The starting design was an antibody Fv directed at a bacterial DUF5615 domain-containing protein.

Target: MKVLLDECVPRKFAALLPGHSVTTVVQAGWKGIANGELLKTASENFDVFISVDRNISFQLNVYAVPVAIIVIHSLSTRLKDIQKFAPAVLKILEQPLTKNFYHVGD

Starting design: VH: EVKLVESGGDLVKPGGSLKLSCAASGFTFSNYDMSWVRQTPDKRLEWVATIISGGRLTYYPDSVKGRFTISRDNAKNTLYLQMSSLKSEDTAMYYCARLSSQLPYAMDYWGQGTTVTVSS VL: DIELTQSPSSLTVTAGEKVTMSCKSSQSLLYDDDDDYSLTWYQQKPGQPPKLLIYWASTRHSGVPDRFTGSGSGRDFTLTISSVQAEDLAVYYCQNDYTIDTTFGAGTKLELK

Here is the predicted structure of the unmutated complex.
Amino acid sequence: MKVLLDECVPRKFAALLPGHSVTTVVQAGWKGIANGELLKTASENFDVFISVDRNISFQLNVYAVPVAIIVIHSLSTRLKDIQKFAPAVLKILEQPLTKNFYHVGD
Amino acid sequence: EVKLVESGGDLVKPGGSLKLSCAASGFTFSNYDMSWVRQTPDKRLEWVATIISGGRLTYYPDSVKGRFTISRDNAKNTLYLQMSSLKSEDTAMYYCARLSSQLPYAMDYWGQGTTVTVSS
Amino acid sequence: DIELTQSPSSLTVTAGEKVTMSCKSSQSLLYDDDDDYSLTWYQQKPGQPPKLLIYWASTRHSGVPDRFTGSGSGRDFTLTISSVQAEDLAVYYCQNDYTIDTTFGAGTKLELK
């Protein structure tokens, strides 16, 4: 899968996603773009967007989602605190995805 | 046995055009972002272009933007660099490089390079 | 634009000596709170393409000998070879990979007496 990591996801999380092509919002030069605009741009080049922003599911729950979105729910977004969710993220990535929200975490 | 083989380097006059190719083997080409990096005669390395694995998203430094076009054919496992309006400053060895899918844009494999000389 | 300044431009040493070379960035290369530094080192031996040596400032790529150590933080980074061997004759480049718009240092050439 072609994966886009949101700005607040630690970049080293990419190393926990073997078999997938990972780009970050910062690396793509899209830092600071609002979620709606970001997701539309992402849908043109990426299969899935991974975020720690729990508000993203609330903002988009009444509209068509332009790309598959995985939301990691954690009190801390530090790598040491979210790395335990990588197996669950991989399970989601290794199945056919729809343009919808997928939730992982606490 | 990741293998990247560049071709198409030549001697061209200023203002001329040239298309470089890079044949990829030993990995699933469509899963990797790819770059061109050049090495000038003074041995400096300069990033030239990057294309995301989907083939639509491309990036260039200002020094080549508007003159160079990176493209890929995932069915043929081939990366391209179309160069136009060539300048003497474009004289270099051009390398094809694979970006790691697991690391933040480390270039984990490089080809042997193809030489472009821009001279009157 | 992030500039990388490598020093010295050239080193001449005897086999078995410890070598240290510097890469200084015009801006912090700290990517996030997990001390992720966007600095990569490459080794280029004569007549060969560059090879990946160290990424994330201090992590050795697979197959890189333990005598190579990357260190540093913020804007200041160091590559150390604890005991130089003949096969280490190369130019060493640092790279900023903070974004896709990447830059390289000018290189440090390592020579043996």
């Amino acid at each position: 899968m072609k994966v886009l990591l949101d700005e607040c996801v630690p970049r080293k999380f990419a190393a926990l996603l073997p078999g997938h092509s990972v780009t970050t919002v910062v690396q793509a030069g899209w830092k600071g773009i609002a979620n709606g605009e970001l997701l539309k741009t992402a849908s043109e080049n990426f299969d899935v967007f991974i975020s720690v922003d729990r508000n993203i599911s609330f903002q988009l729950n009444v509209y068509a989602v332009p790309v598959a979105i995985i939301v990691i729910h954690s009190l801390s977004t530090r790598l040491k605190d979210i790395q335990k969710f990588a197996p669950a993220v991989l399970k989601i990535l290794e199945q056919p995805l729809t343009k919808n929200f997928y939730h992982v975490g606490d | 046995e990741v293998k990247l083989v560049e071709s198409g380097g030549d001697l061209v006059k200023p203002g001329g055009s040239l298309k470089l190719s890079c044949a990829a083997s030993g990995f699933t080409f469509s899963n990797y972002d790819m770059s061109w990096v050049r090495q000038t005669p003074d041995k400096r390395l300069e990033w030239v272009a990057t294309i995301i694995s989907g083939g639509r998203l491309t990036y260039y430094p200002d020094s080549v933007k508007g003159r160079f076009t990176i493209s890929r054919d995932n069915a043929k496992n081939t990366l391209y660099l179309q160069m136009s309006s060539l300048k003497s400053e474009d004289t270099a060895m051009y390398y094809c490089a694979r970006l790691s899918s697991q690391l933040p844009y480390a270039m984990d494999y490089w080809g042997q390079g193809t030489t472009v000389t821009v001279s009157s | 634009d992030i500039e990388l300044t490598q020093s010295p431009s050239s080193l001449t040493v005897t086999a078995g000596e410890k070598v240290t070379m510097s890469c200084k960035s015009s801006q912090s290369l700290l990517y996030d709170d997990d001390d992720d530094y966007s600095l990569t080192w490459y080794q280029q031996k004569p007549g060969q393409p560059p090879k990946l040596l160290i990424y994330w400032a201090s992590t050795r790529h697979s197959g890189v000998p333990d005598r190579f150590t990357g260190s540093g933080s913020g804007r200041d980074f160091t590559l150390t070879i604890s005991s130089v061997q003949a096969e280490d004759l190369a130019v060493y480049y640092c790279q900023n990979d903070y974004t896709i718009d990447t830059t390289f240092g000018a290189g440090t050439k390592l020579e043996l007496k």

Numbering runs sequentially along each chain. Binder residues are marked VH or VL, and all others belong to the target. The structures and effects described here are a model's predictions, plausible but not experimentally verified.

The acidic CDR-L1 loop faced a basic patch, with VL Asp36 forming a salt bridge to Arg11 and VL Asp34 another to Arg78. VL Trp56 lay against Lys12 and Ala15, while VH Pro104, VH Tyr105 and VL Ile100 gathered around Gln27. From CDR-H2, VH Tyr59 reached Ala28 and VH Leu57 met Trp30 and Asn45.

## Mutant 1

VH Gly54Tyr/Leu57Ala with VL Tyr31Ser left predicted affinity greatly diminished, and the mutant could not be placed reliably on the target. VH Gly54 had made no steady contact, but VH Leu57 had covered Trp30 and Asn45, and VL Tyr31 had rested against Arg11, Thr24 and Val26, hydrogen-bonding to Thr24. Shortening those two side chains probably sacrificed buried surface, although no single substitution could be blamed.

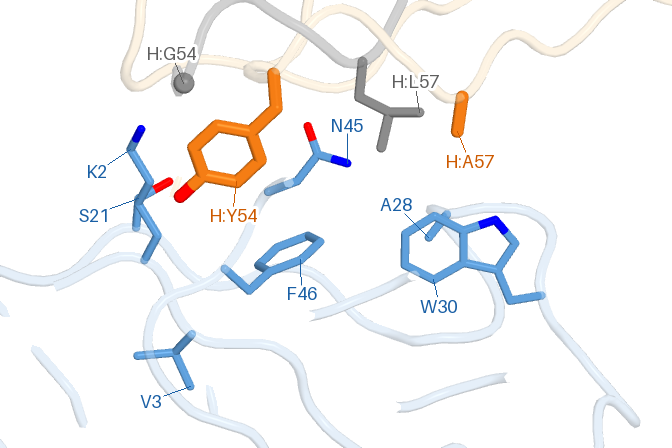
VH Gly54Tyr/Leu57Ala near target Trp30, Asn45 and Phe46, with old side chains gray, new ones orange and target residues blue. Throughout, dashed lines are the polar contacts of just the one model drawn; the description keeps to bonds found in a majority of the models.

## Mutant 2

With VH Ser101Asn, the modelled hold on the target was essentially unchanged. The CDR-H3 serine had only grazed His20, Ser21 and Val22. Asparagine settled against Ser21 and made a backbone hydrogen bond with Val22, but VH Leu57 lost its packing with Asn45, perhaps cancelling the gain. The starting design remained the current lead.

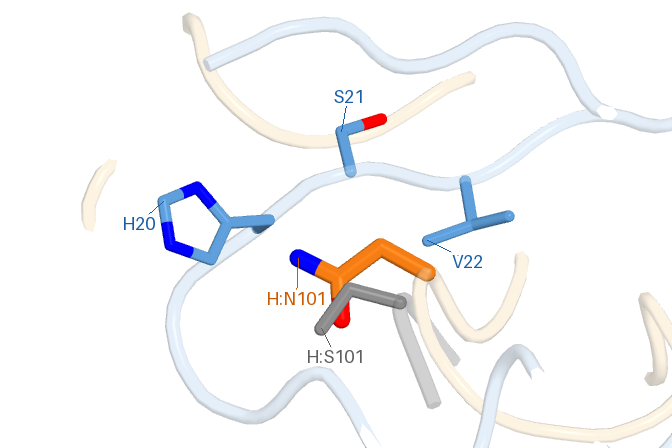
VH Ser101Asn beside target His20, Ser21 and Val22.

## Mutant 3

The prediction for VL Tyr31Lys/Ile100Met was a large loss in affinity, with no dependable binding geometry. Lysine replaced the ring lying against Arg11 with a like charge, and flexible methionine replaced the branched CDR-L3 side chain against Gln27. Either could have been responsible.

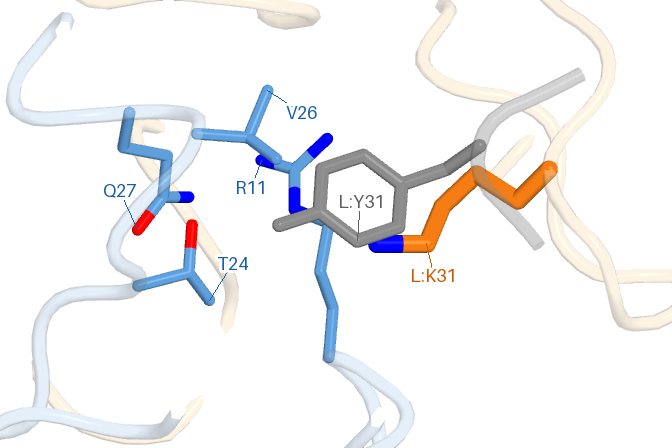
VL Tyr31Lys with target Arg11, Thr24, Val26 and Gln27.

## Mutant 4

Under VH Pro104Asp with VL Asp36Asn, predicted affinity fell far below that of the current lead, and the complex became ill-defined. The proline had contacted Arg11 and Gln27, and the aspartate had paired with Arg11. Losing the ring's rigidity, the salt bridge or both may explain the result.

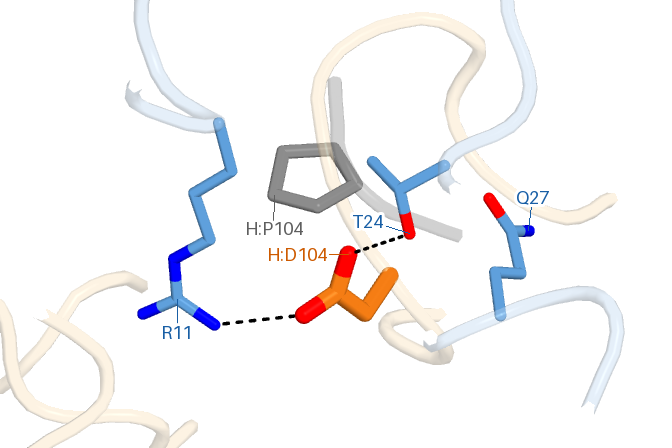
VH Pro104Asp with target Arg11, Thr24 and Gln27.

## Mutant 5

With VL Ile100Glu, the computed hold loosened sharply, and no trustworthy arrangement emerged. Isoleucine had touched Gln27 through both its side chain and a backbone hydrogen bond. Glutamate could in principle keep that bond, so the likelier problem was a charge that was costly to shield from water.

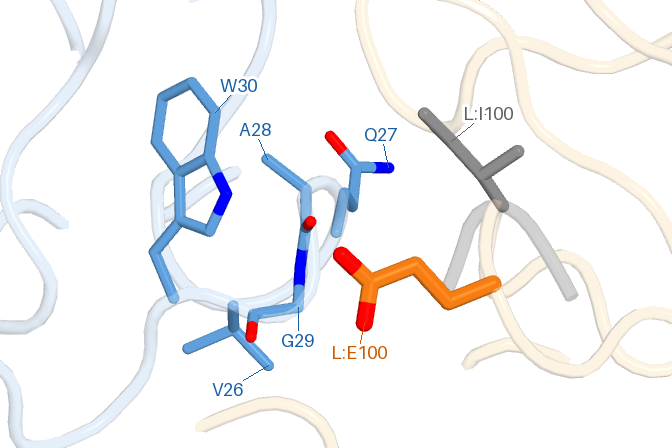
VL Ile100Glu laid onto the earlier design's pose, near target Val26, Gln27 and Ala28.

## Mutant 6

VL Asp32Tyr/Ser38Phe read as a large predicted loss in affinity, leaving the binder's position uncertain. VL Asp32 had touched Pro10 and bonded to the Arg11 backbone, and VL Ser38 had also hydrogen-bonded to Arg11. Two bulky rings plausibly crowded a site suited to small polar groups.

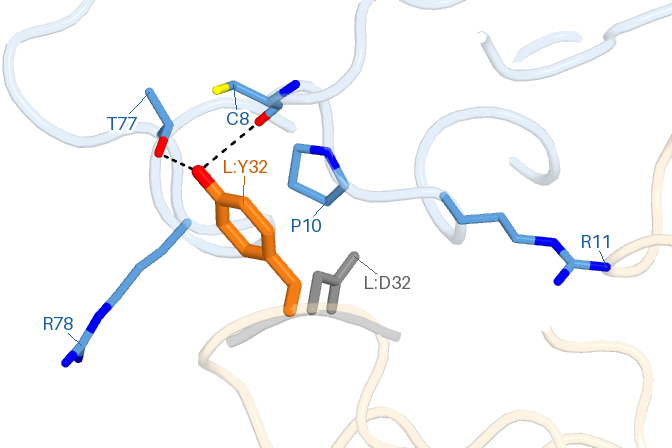
VL Asp32Tyr near target Pro10, Arg11 and Arg78.

## Mutant 7

VH Leu103Gly with VL Asp33Tyr improved predicted affinity over the current lead. The leucine had lacked a steady partner, whereas glycine made a backbone hydrogen bond to Gln27, perhaps because CDR-H3 could bend more freely. At VL 33, tyrosine exchanged Arg78 for Glu7 and Cys8.

Salt bridges formed from VL Asp32 to Lys31 and from VL Asp36 to Lys12. The bridge to Arg78 disappeared, as did hydrogen bonds to the Arg11 and Leu17 backbones. Both substitutions were carried forward, their contributions unresolved.

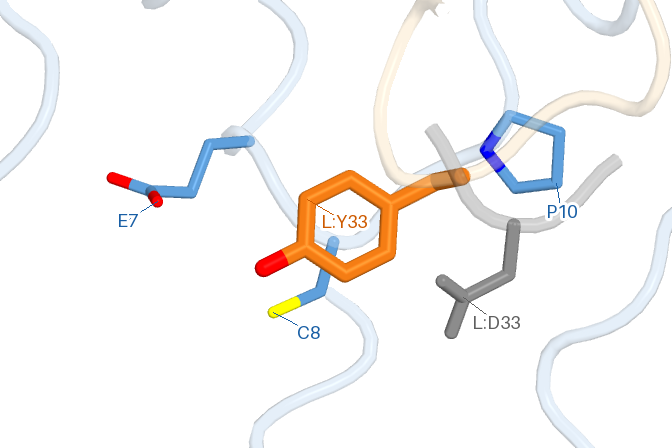
VL Asp33Tyr near target Glu7, Cys8 and Pro10, with the old binder laid onto the new pose.

## Mutant 8

With VH Ser53Phe, the predicted hold loosened drastically, and the model found no convincing placement. The CDR-H2 serine had hydrogen-bonded to Ser21. Phenylalanine could not do so, and with these neighbours its ring apparently found no compensating fit.

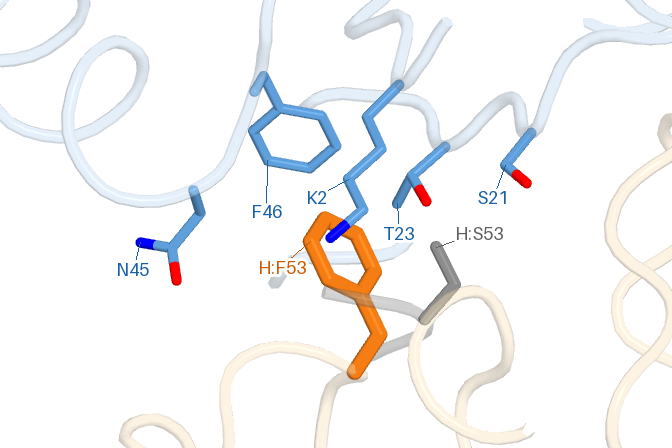
VH Ser53Phe near target Lys2, Ser21 and Phe46.

## Mutant 9

The model's verdict on VH Ser101Asn/Tyr105Trp was a loss in affinity. Asparagine again engaged Ser21 and Val22, and tryptophan added Thr23 to the existing Gln27 contact. The light chain gained bonds to Glu7 and Arg11, but VL Tyr31 lost its bond to Thr24, VL Asp32 its bridge to Lys31 and VL Tyr98 its contact with Val26. Since the asparagine had been neutral in the starting design, the larger ring was the likelier, though unproven, cause.

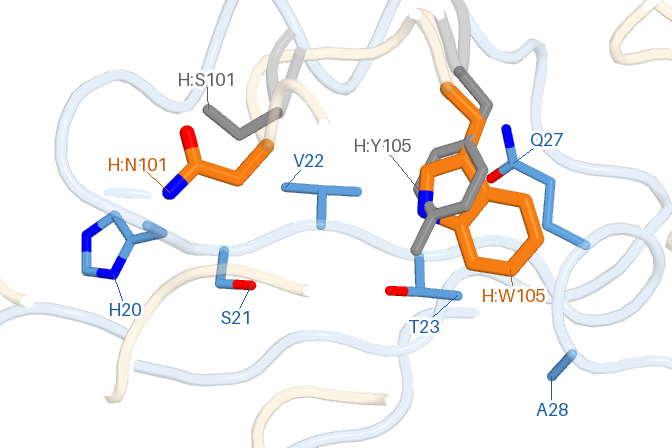
VH Tyr105Trp/Ser101Asn with target Ser21, Val22, Thr23 and Gln27.

## Mutant 10

For VH Asp33Trp/Ser53Phe with VL Tyr33Asp, computed affinity rose above that of the current lead. In CDR-H1, aspartate had merely brushed Ser21 and Thr23, whereas tryptophan hydrogen-bonded to Thr23 and covered both it and Ala28. Phenylalanine traded the Ser21 bond for packing against Lys2 and Phe46. VH Ile52 now reached Asn45 and Phe46, and the VH Ser30 backbone bonded to Lys2, although VH Leu57 left Asn45.

The restored VL Asp33 returned to Arg78, while the bridges to Lys12 and Lys31 lapsed. Because VH Ser53Phe alone had fared badly, its fit seemed to depend on an accompanying substitution, plausibly the nearby tryptophan. All three were carried forward.

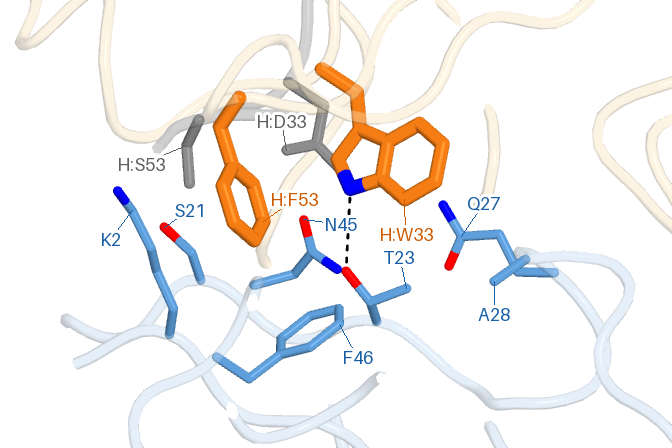
VH Ser53Phe/Asp33Trp with target Lys2, Thr23, Ala28 and Phe46.

## Mutant 11

With VH Ser30Gln, the modelled hold weakened severely, and the binder's orientation became unclear. Serine had bonded to Lys2 through its backbone, which glutamine shares, so the contacts did not explain the loss.

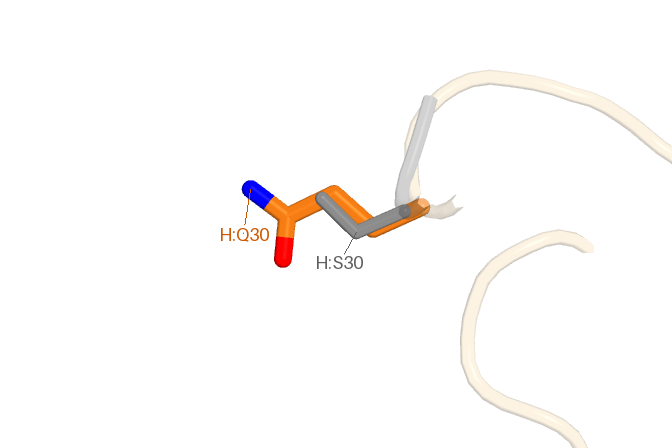
VH Ser30Gln, with no target residue close enough to be drawn.

## Mutant 12

The reading for VH Leu57Asp was a steep predicted drop in affinity. Leucine had rested against Trp30, whereas aspartate scarcely reached Trp30 or Asn45. A new salt bridge from VH Arg56 to Glu44 did not compensate. The indole evidently favored a sizeable nonpolar neighbour, consistent with the alanine-bearing first mutant.

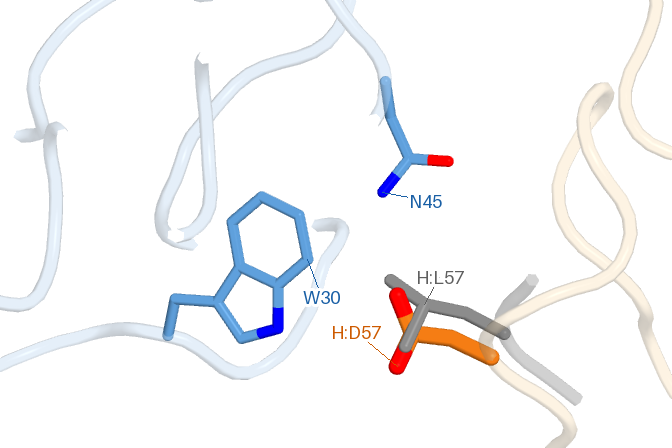
VH Leu57Asp beside target Trp30 and Asn45.

## Mutant 13

VH Ser30Val with VL Trp56His diminished predicted affinity relative to the current lead. Valine preserved the backbone bond to Lys2. In CDR-L2, tryptophan had covered Lys12 and Ala15, but histidine only skimmed Arg11 and Lys12. VH Phe53 gained Ser21, and VL Ile100 stopped packing against Gln27. The smaller ring was a plausible cause, though the sensitivity of VH 30 meant valine could not be excluded.

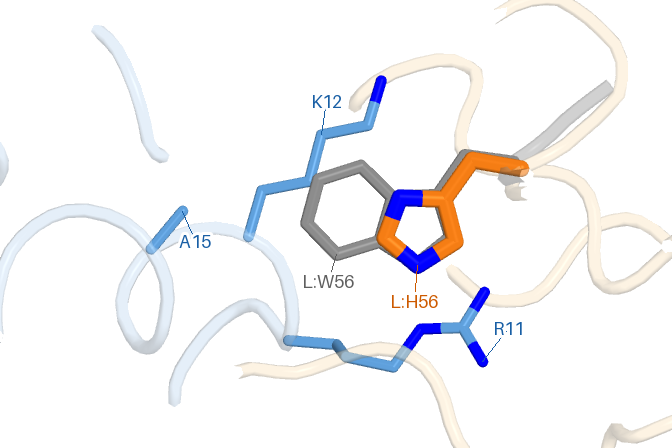
VL Trp56His near target Arg11, Lys12 and Ala15.

## Mutant 14

With VH Ser101Asn, the predicted hold tightened. In the current lead, serine already lay against Ser21 and made the backbone bond with Val22. Asparagine kept both and added a hydrogen bond to Ser21, although VL Ile100 lost its packing with Gln27. The loop was perhaps now positioned for the longer amide to find a partner it had missed before. This mutant became the current lead.

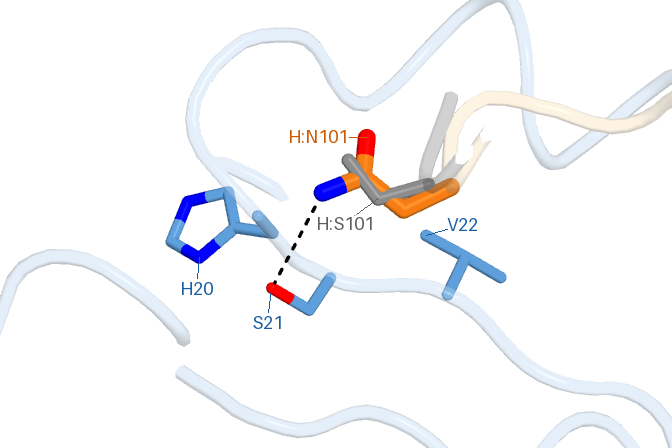
VH Ser101Asn with target His20, Ser21 and Val22.

## Mutant 15

The assessment of VH Gly54His was probably no real difference in computed affinity. Where glycine had offered no steady contact, histidine leaned against Asn45 and formed hydrogen bonds with it, including to its backbone. VH Asn31 gained Lys2 and VH Trp33 gained Gln27, but VH Ile52 left Asn45 and Phe46, and VH Ser30 released Lys2. The exchanges apparently balanced, and glycine was retained.

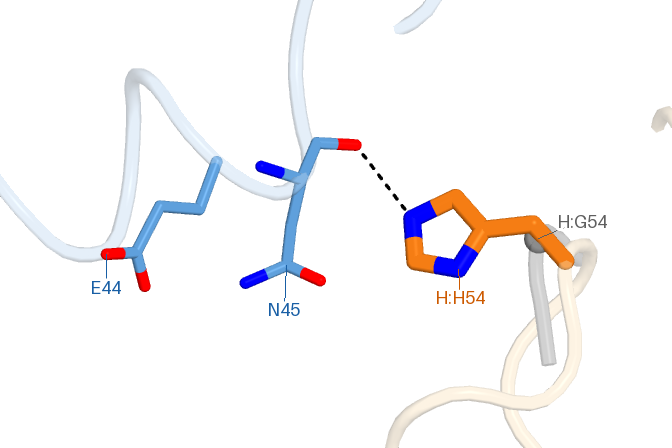
VH Gly54His beside target Glu44 and Asn45.

## Mutant 16

After VH Asn31Tyr/Leu99Ile, predicted affinity was lower than in the current lead. Tyrosine kept the backbone bond to Ser21 and added packing against Lys2 and Ser21, while neither residue at VH 99 touched the target steadily. Hydrogen bonds from VH Ser30 to Lys2, VH Asn101 to Ser21 and VL Asp32 to Arg11 vanished, suggesting that one or both substitutions had shifted the loops.

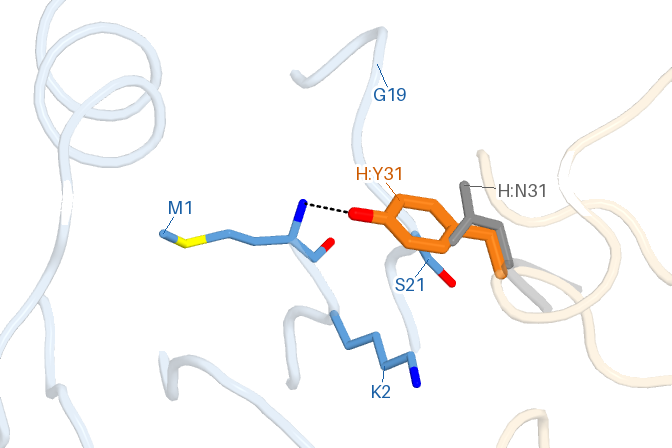
VH Asn31Tyr near target Lys2, Gly19 and Ser21.

## Mutant 17

With VH Arg56Tyr/Asn101Thr/Gln102Trp, the modelled hold loosened greatly. Tyrosine replaced arginine's bond to the Glu44 backbone with packing against Asn45. Threonine kept the Val22 bond but lost the one to Ser21. Glutamine had bonded to the backbones of Ala15 and His20, whereas tryptophan made only glancing contact nearby. VL Asp34 also lost packing against Pro10 and Arg78. The forfeited hydrogen bonds probably mattered, but their effects could not be separated.

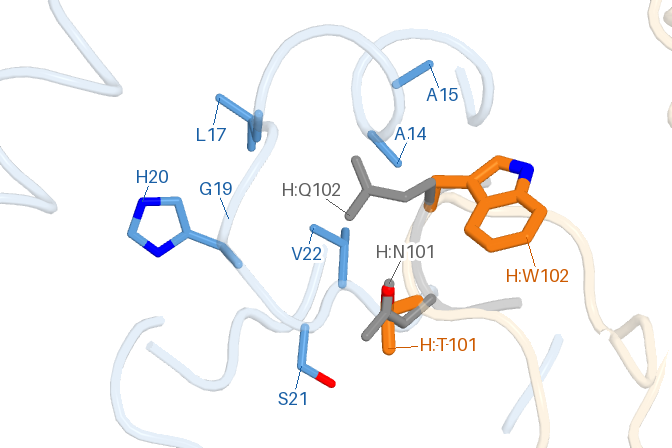
VH Gln102Trp/Asn101Thr near target Ala15, His20, Ser21 and Val22.

## The resulting design

Mutant 14 was the best overall, with a confidently modelled interface and predicted affinity far above that of the start. It carried VH Asp33Trp/Ser53Phe/Ser101Asn/Leu103Gly and the original VL.

Final design: VH: EVKLVESGGDLVKPGGSLKLSCAASGFTFSNYWMSWVRQTPDKRLEWVATIIFGGRLTYYPDSVKGRFTISRDNAKNTLYLQMSSLKSEDTAMYYCARLSNQGPYAMDYWGQGTTVTVSS VL: DIELTQSPSSLTVTAGEKVTMSCKSSQSLLYDDDDDYSLTWYQQKPGQPPKLLIYWASTRHSGVPDRFTGSGSGRDFTLTISSVQAEDLAVYYCQNDYTIDTTFGAGTKLELK

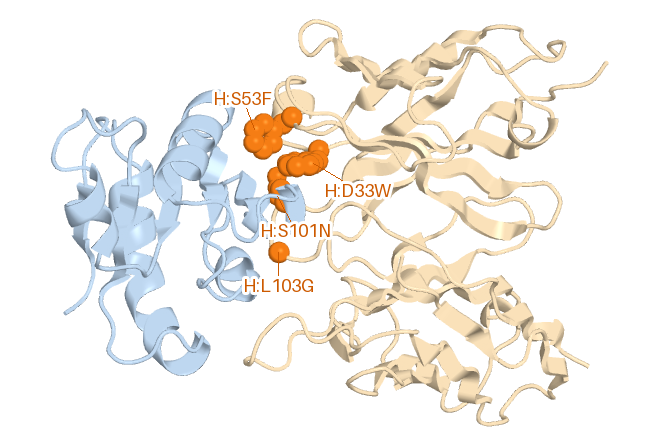
The final complex, with the target pale blue, the binder pale orange and side chains that differ from the start as orange spheres.

Along the target strand bearing Ser21, Val22 and Thr23, the predictions favored hydrogen-bonding partners: asparagine at VH 101, glutamine at VH 102 for the adjacent His20 backbone, and tryptophan at VH 33. Around Trp30 and Phe46 they favored nonpolar surface from VH Ile52, VH Phe53 and VH Leu57, with the phenylalanine helpful only in combination. VH Gly103 accompanied a gain but was never tested alone.

At Arg11, Lys12 and Arg78, the predictions favored keeping the CDR-L1 aspartates and small VL Ser38, flanked by aromatic VL Tyr31 and VL Trp56, although this evidence came from combined substitutions. They argued most directly against acidic side chains at VH 57 and VL 100, glutamine at VH 30, and phenylalanine at VH 53 on its own. Added bulk was generally unrewarded where its new contacts came at the expense of established ones.